The target is a PqqD family protein from Porphyromonas, or possibly one domain of it: MRVKDNLSLRKIADEYIMIADVGDHLDYTKAIGLNETAVYLIESVQGKEFDAELWAKLLTERYEVSYEEALADVAKLIDKLREVGILE

The starting nanobody, numbered sequentially along its chain: EVQLVESGGGQVETGGSLRLSCQASGSSSRLYLMAWFRQRPGKEREFVATIMRRKGSTTYGSSVKGRFTISRDNAKSTVYLQMNSLKPEDTAVYYCYAESILGSSWGQGTQVTVSS

Modelled complex:
Amino acid sequence: MRVKDNLSLRKIADEYIMIADVGDHLDYTKAIGLNETAVYLIESVQGKEFDAELWAKLLTERYEVSYEEALADVAKLIDKLREVGILE
Amino acid sequence: EVQLVESGGGQVETGGSLRLSCQASGSSSRLYLMAWFRQRPGKEREFVATIMRRKGSTTYGSSVKGRFTISRDNAKSTVYLQMNSLKPEDTAVYYCYAESILGSSWGQGTQVTVSS
């Protein structure tokens, strides 16, 4: 699976947003909000194919969670990101 | 997602101290990040402090650094804000914020009033 190519990740104030890149400008009327944990994972795979195991490993490297807990959380995140149109 | 309930707000004199608490409950117990924000009268919401689900990973806003301390108790799913050397400009509604893997949640806020 992969993050769609036409999406750009921006930090605005204390918020992270995934926003459509329309050539020379960002379209702020079509932004999708992300939390810091999701941003950490998304930044790790921009422009790459990835799987749930990669994200689970990255969570165990940054946070105090087991691999099994991280896999369960990653599965939930992947389902949400597909539902909102971020993953292809 | 998670429900956040703040407590410990109130009125205090300049130079005094307060300790805020925020207890998390709901469908997800794994909170990767917890934070405090505040909204001063007539101002936009601003960052106060954050703590990650990692030992010793804290960050503070410049206006509170050295005076405020964030801590968490993972077993109780609770985050604390110890506020010392309070000033009138610290008067605000203080909001608890937390992130699970699926998203973020805000508490209802607790009022802190620092009198001159």

All structures and outcomes here come from computer prediction, not from laboratory measurement.

S100T, in the nanobody's CDR3, would impair recognition of the target. True?

Result: Not true; predicted recognition stays steady. Serine and threonine both hydrogen-bond to target N35 through the backbone, which probably explains why the extra methyl group matters little. The starting design remains the running best.

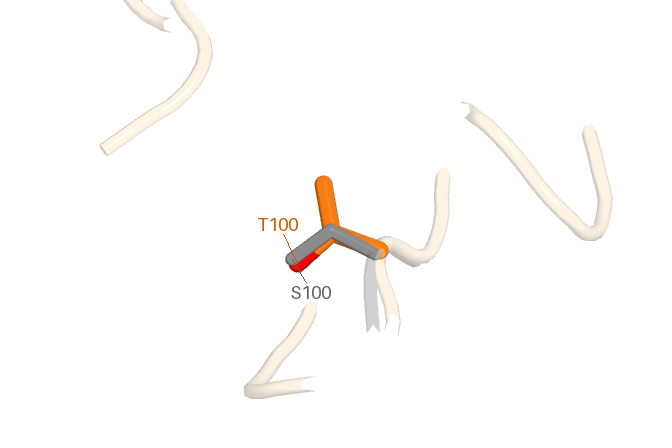
S100T, with no target residue near enough to draw; close-ups show the old side chain in gray, the new one in orange and target residues in blue. Each close-up shows one of several predicted models, with close polar atoms joined by dashes; the description keeps to bonds found in a majority of the models.

Assume L102A were introduced in CDR3. Is binding to the target predicted to drop?

Result: No, it's predicted to rise. Leucine rests against target K76, whereas alanine gives up that contact and gains a backbone hydrogen bond to target K80. The neighboring binder residue I101 also reaches target T37. The loop may settle better against this helix without the leucine. This candidate becomes the running best.

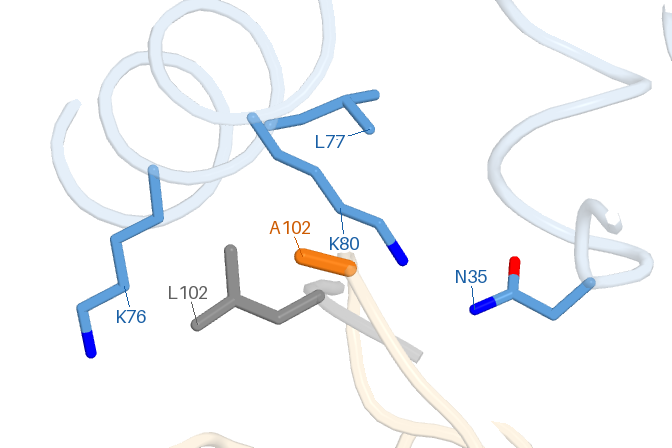
L102A beside target N35, K76, L77 and K80.

Does E99S, in CDR3, sacrifice binding strength?

Result: Yes, predicted strength is sacrificed. The glutamate lies against target N35 and hydrogen-bonds to the backbone of target E36, despite the negative charge on that residue. With serine, the complex cannot be modelled reliably. Serine is probably too short to make the same bond, and the mutation is dropped.

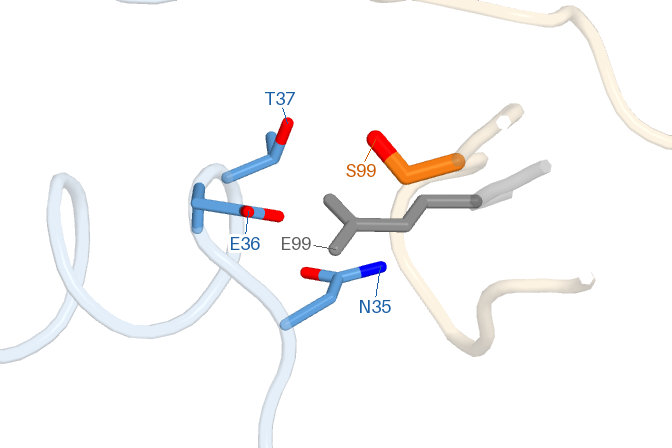
E99S beside target N35, E36 and T37.

Y32H, in CDR1, would impair recognition of the target. True?

Result: True, predicted recognition is severely impaired. The tyrosine nestles among target T37, L59, Y63 and V65, and both touches and hydrogen-bonds to D73. Histidine leaves the binder's placement uncertain. Its smaller, more polar ring likely cannot fill this largely hydrophobic pocket and reach D73 as well. Y32 stays.

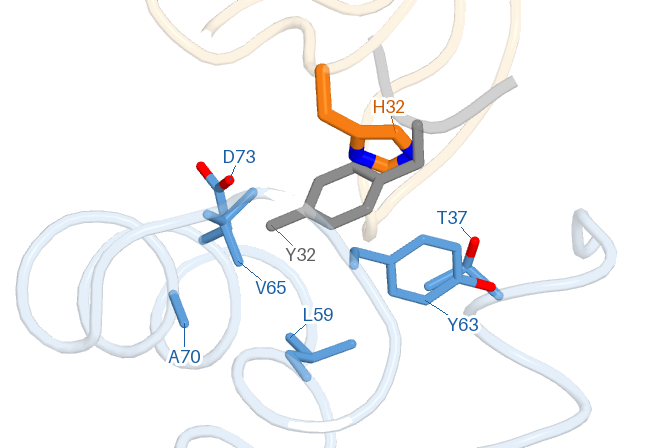
Y32H among target T37, L59, Y63, V65, A70 and D73.

Assume S28I were introduced in CDR1. Is binding predicted to drop?

Result: Yes, it's predicted to drop sharply. The serine only grazes target K76, yet no dependable binding arrangement emerges with isoleucine. So faint a contact does not explain the loss, though a bulky, branched side chain might disturb the loop's shape. S28 is retained.

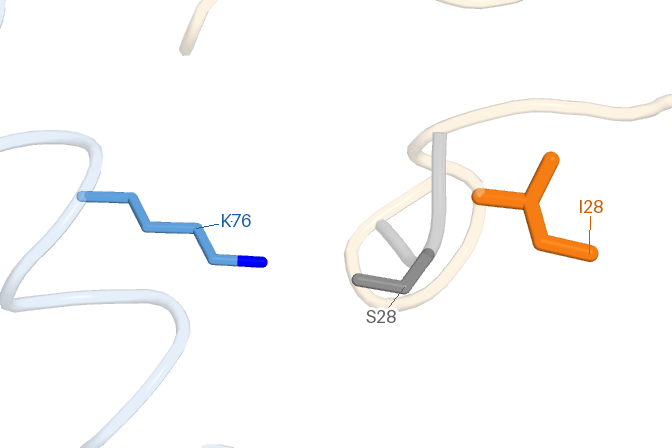
S28I near target K76, with the variant overlaid on the earlier design's pose.

Does R53Q, in CDR2, sacrifice binding strength?

Result: Yes, modelled strength falls. The arginine lies along target E64 and V65, and hydrogen-bonds to the E64 backbone through both its own backbone and its side chain. Glutamine makes no lasting contact, and the binder shifts. Binder R54 gains a salt bridge to target E69, but binder E99 and I101 lose their packing against target N35 and T37, respectively. R53 appears to help hold the binder in position, and it stays.

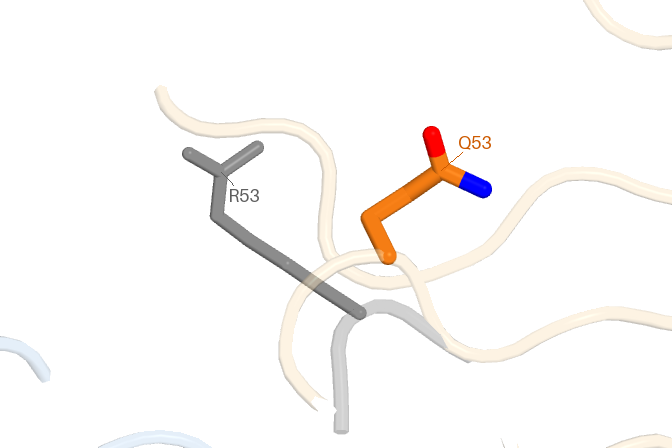
R53Q, with the old binder overlaid on the new pose and no target residue near enough to draw.

Y32D, in CDR1, would impair recognition of the target. True?

Result: True, and the predicted loss is large. No reliable pose is found once the tyrosine is gone from its pocket. Aspartate would leave target L59, Y63 and V65 without a ring to pack against and put a negative charge near target D73, either of which could be costly. The running best is unchanged.

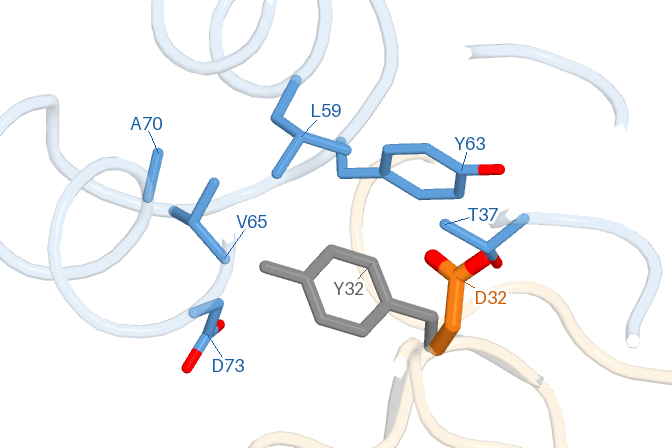
Y32D among target T37, L59, Y63, V65, A70 and D73, with the variant overlaid on the earlier design's pose.

Assume R53N were introduced in CDR2. Is binding predicted to drop?

Result: Yes, it's predicted to drop steeply. In place of arginine's hold on target E64 and V65, asparagine yields no trustworthy fit. Both amides could in principle keep a backbone hydrogen bond, so arginine's length or positive charge seems to matter beside this acidic loop. The candidate is set aside.

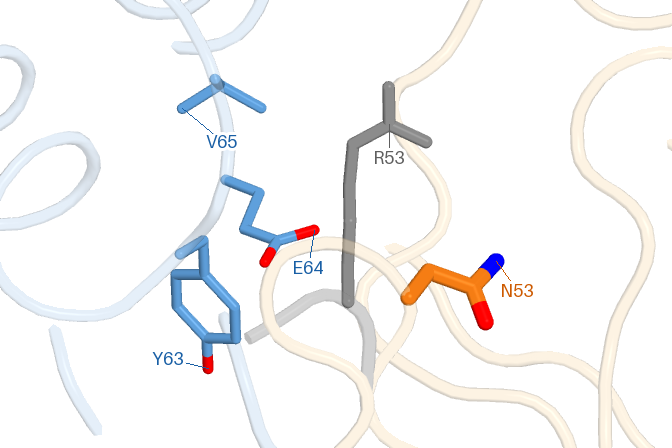
R53N beside target Y63, E64 and V65, with the variant overlaid on the earlier design's pose.

Does R30H, in CDR1, sacrifice binding strength?

Result: Yes, much of the predicted strength is lost. The arginine lies against target E69, hydrogen-bonds to its backbone and forms a salt bridge with target D73. With histidine, the docking becomes uncertain. Being shorter and mostly uncharged, histidine is probably a poor partner for this acidic helix face. R30 stays.

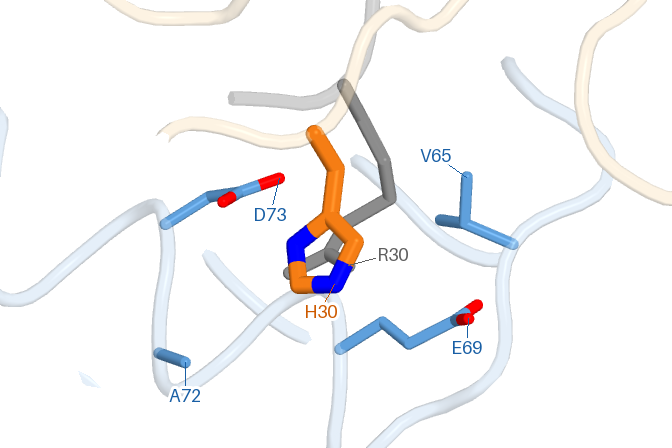
R30H beside target V65, E69, A72 and D73.

R54G, in CDR2, would impair recognition of the target. True?

Result: Not true; recognition is predicted to improve. The arginine presses against target R62 and Y63, bringing positive charges together, while glycine merely brushes target E64. Binder M52 now meets target R62, binder R53 meets target Y63, and binder E99 hydrogen-bonds to the backbone of target T37. Relief from repulsion or crowding plausibly lets these neighbors settle in. R54G joins L102A in the running best.

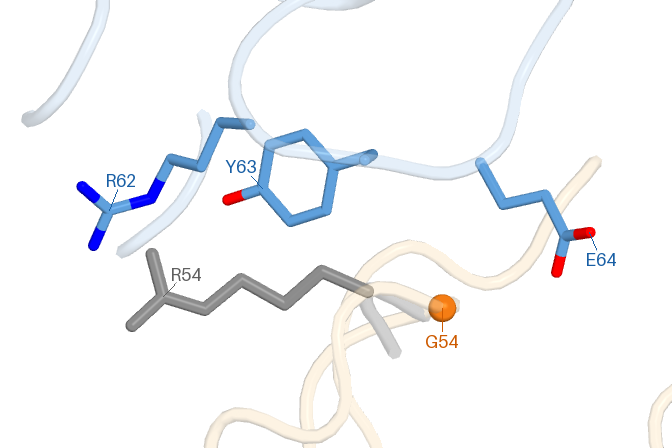
R54G beside target R62, Y63 and E64.

Assume Y32G were introduced in CDR1. Is binding predicted to drop?

Result: Yes, a large drop is predicted. Glycine has no side chain to replace tyrosine's packing or its hydrogen bond to target D73, and the complex has no dependable pose. Since glycine adds neither charge nor bulk, the loss suggests that the tyrosine itself is what the pocket needs. The mutation is discarded.

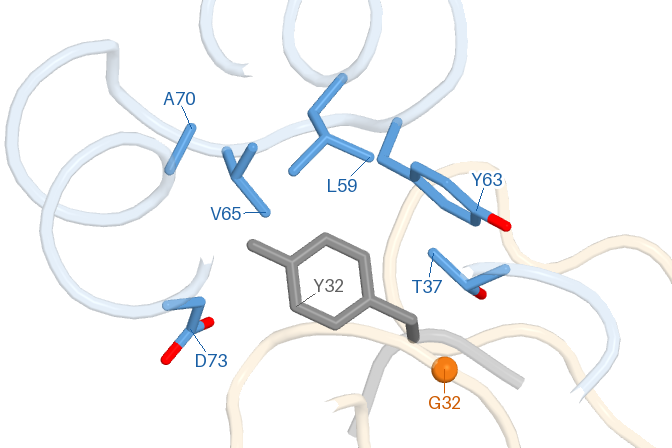
Y32G among target T37, L59, Y63, V65, A70 and D73.

Does K55R, in CDR2, sacrifice binding strength?

Result: No, predicted strength is preserved. Lysine touches target R62 and Y63. Arginine keeps the Y63 contact and trades R62 for a hydrogen bond to the backbone of target T60, while binder A102 loses touch with target L77. These changes seem to balance, and the running best keeps K55.

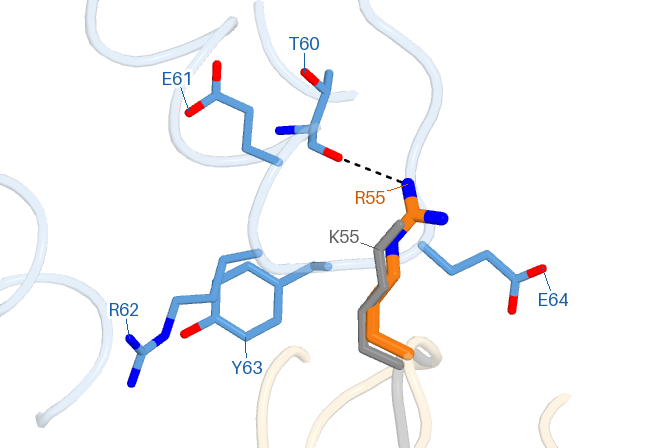
K55R beside target T60, E61, R62, Y63 and E64.

G54E, in CDR2, would impair recognition of the target. True?

Result: True, predicted recognition is impaired. Where glycine hardly meets target E64, glutamate sits against it, negative charge beside negative charge. Binder R53 loses its backbone-to-backbone bond with E64 and its contact with target Y63. With R62 and E64 both close, this position seems ill suited to a long side chain of either charge. G54 stays.

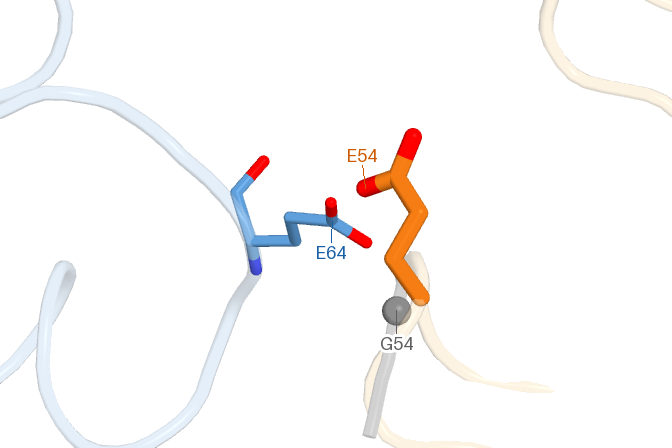
G54E beside target E64.

Assume L33R were introduced in CDR1. Is binding predicted to drop?

Result: No, it's predicted to rise. Leucine simply leans on target E36. Arginine keeps that packing and adds a salt bridge, which is the likely source of the gain, as no other contact changes. L33R is carried forward with L102A and R54G.

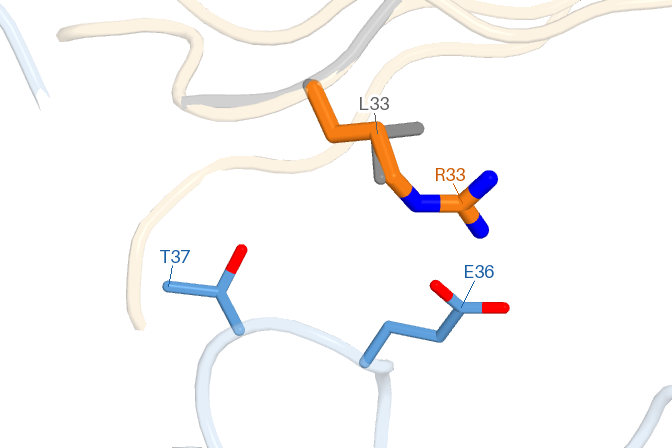
L33R beside target E36 and T37.

Does K55R sacrifice binding strength now that the running best carries R33?

Result: No, modelled strength again holds level. Here lysine rests on target Y63, while arginine only skims target E64. The different contacts and similar outcomes suggest that this CDR2 position accepts either basic residue. K55 is kept.

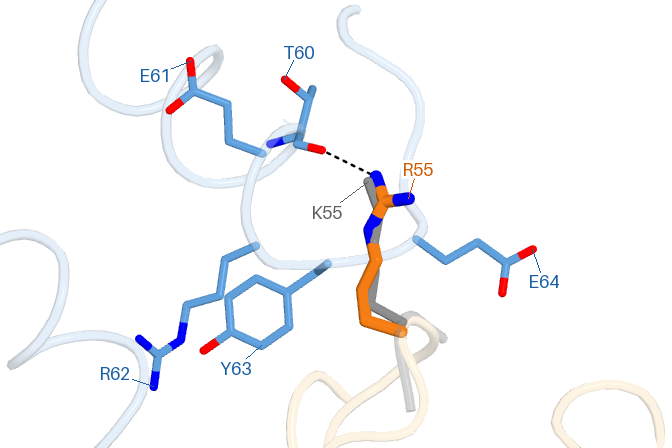
K55R, in the design carrying R33, beside target T60, E61, R62, Y63 and E64.

R30G, in CDR1, would impair recognition of the target. True?

Result: True, predicted recognition suffers heavily. In the running best, the arginine forms salt bridges with target E69 and D73. Glycine offers only a backbone hydrogen bond to E69. Binder R53 picks up a salt bridge to E69 and a contact with target V65, but these apparently cannot compensate. As with histidine, the result points to a need for a long, positive side chain, and R30 remains.

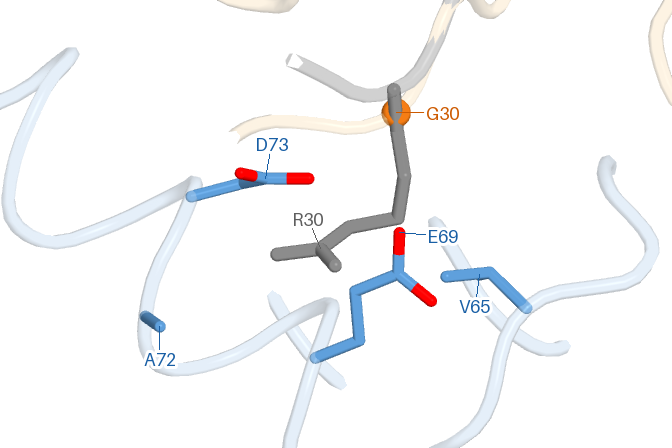
R30G beside target V65, E69, A72 and D73.

Assume E99L were introduced in CDR3. Is binding predicted to drop?

Result: Yes, it's predicted to fall a long way. Leucine still lies against target N35 and E36, but cannot make glutamate's hydrogen bonds to the backbone of E36 and T37 or to the T37 side chain. Other contacts go too, including binder R30's salt bridge to target E69 and binder Y32's packing on target T37. Together with the serine result, this suggests the position needs both reach and a hydrogen-bond acceptor. E99 stays.

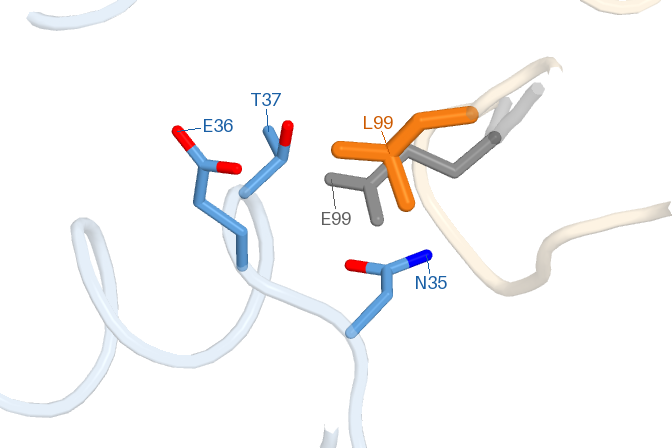
E99L beside target N35, E36 and T37.

Does A102I, in CDR3, sacrifice binding strength?

Result: No, predicted strength is preserved. Alanine touches target L77 and hydrogen-bonds through its backbone to target K80. Isoleucine keeps both and adds packing on K76 and K80, to no clear benefit. Alanine's earlier gain may therefore owe less to small size than to the backbone bond, which leucine lacks. The running best keeps A102.

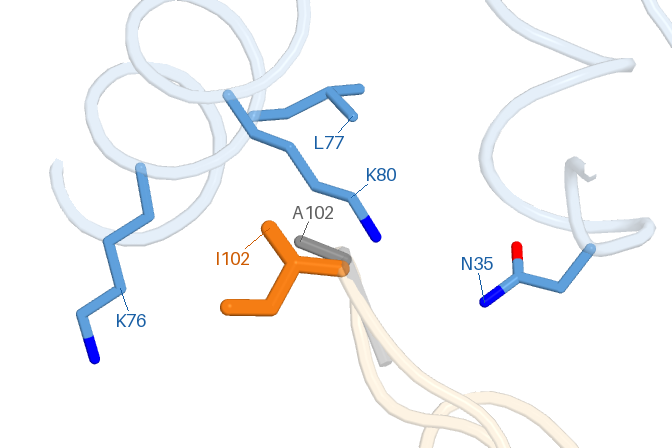
A102I beside target N35, K76, L77 and K80.

The best design overall carries L33R, R54G and L102A. It has a confidently modelled interface and is predicted to bind far better than the starting nanobody.

Its sequence is: EVQLVESGGGQVETGGSLRLSCQASGSSSRLYRMAWFRQRPGKEREFVATIMRGKGSTTYGSSVKGRFTISRDNAKSTVYLQMNSLKPEDTAVYYCYAESIAGSSWGQGTQVTVSS

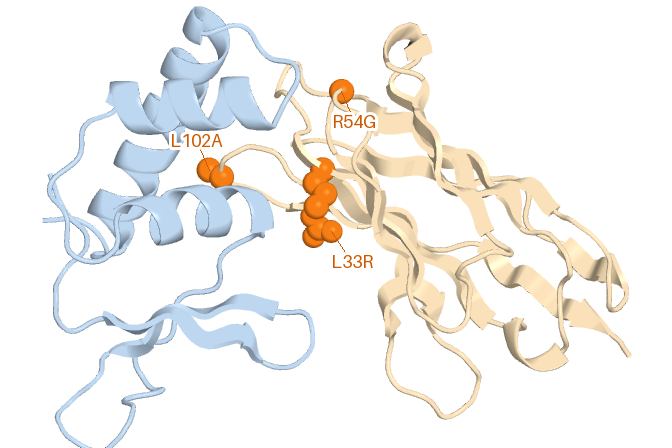
The final complex, with the target in pale blue, the binder in pale orange and the side chains that differ from the start as orange spheres.

The predictions favor a binder that fills the target's pocket of T37, L59, Y63 and V65 with a tyrosine at position 32, hydrogen-bonded to D73. Around it, they favor arginines facing acidic parts of the target: position 30 against E69 and D73, position 33 against E36, and position 53 along the backbone of E64. Glutamate is preferred at binder position 99, where it hydrogen-bonds to the start of the helix at target E36 and T37.

The rest of CDR3 supplies backbone hydrogen bonds to target N35 and K80, with binder I101 packed against target L59, D73 and L77, although that isoleucine is never varied. There is room for serine or threonine at binder position 100, alanine or isoleucine at 102, and lysine or arginine at 55.

The predictions disfavor shortening the side chains at binder positions 30, 32, 53 and 99, and replacing S28 with isoleucine. They also disfavor a long, charged residue at position 54, where glycine avoids bringing a like charge up to either target R62 or E64.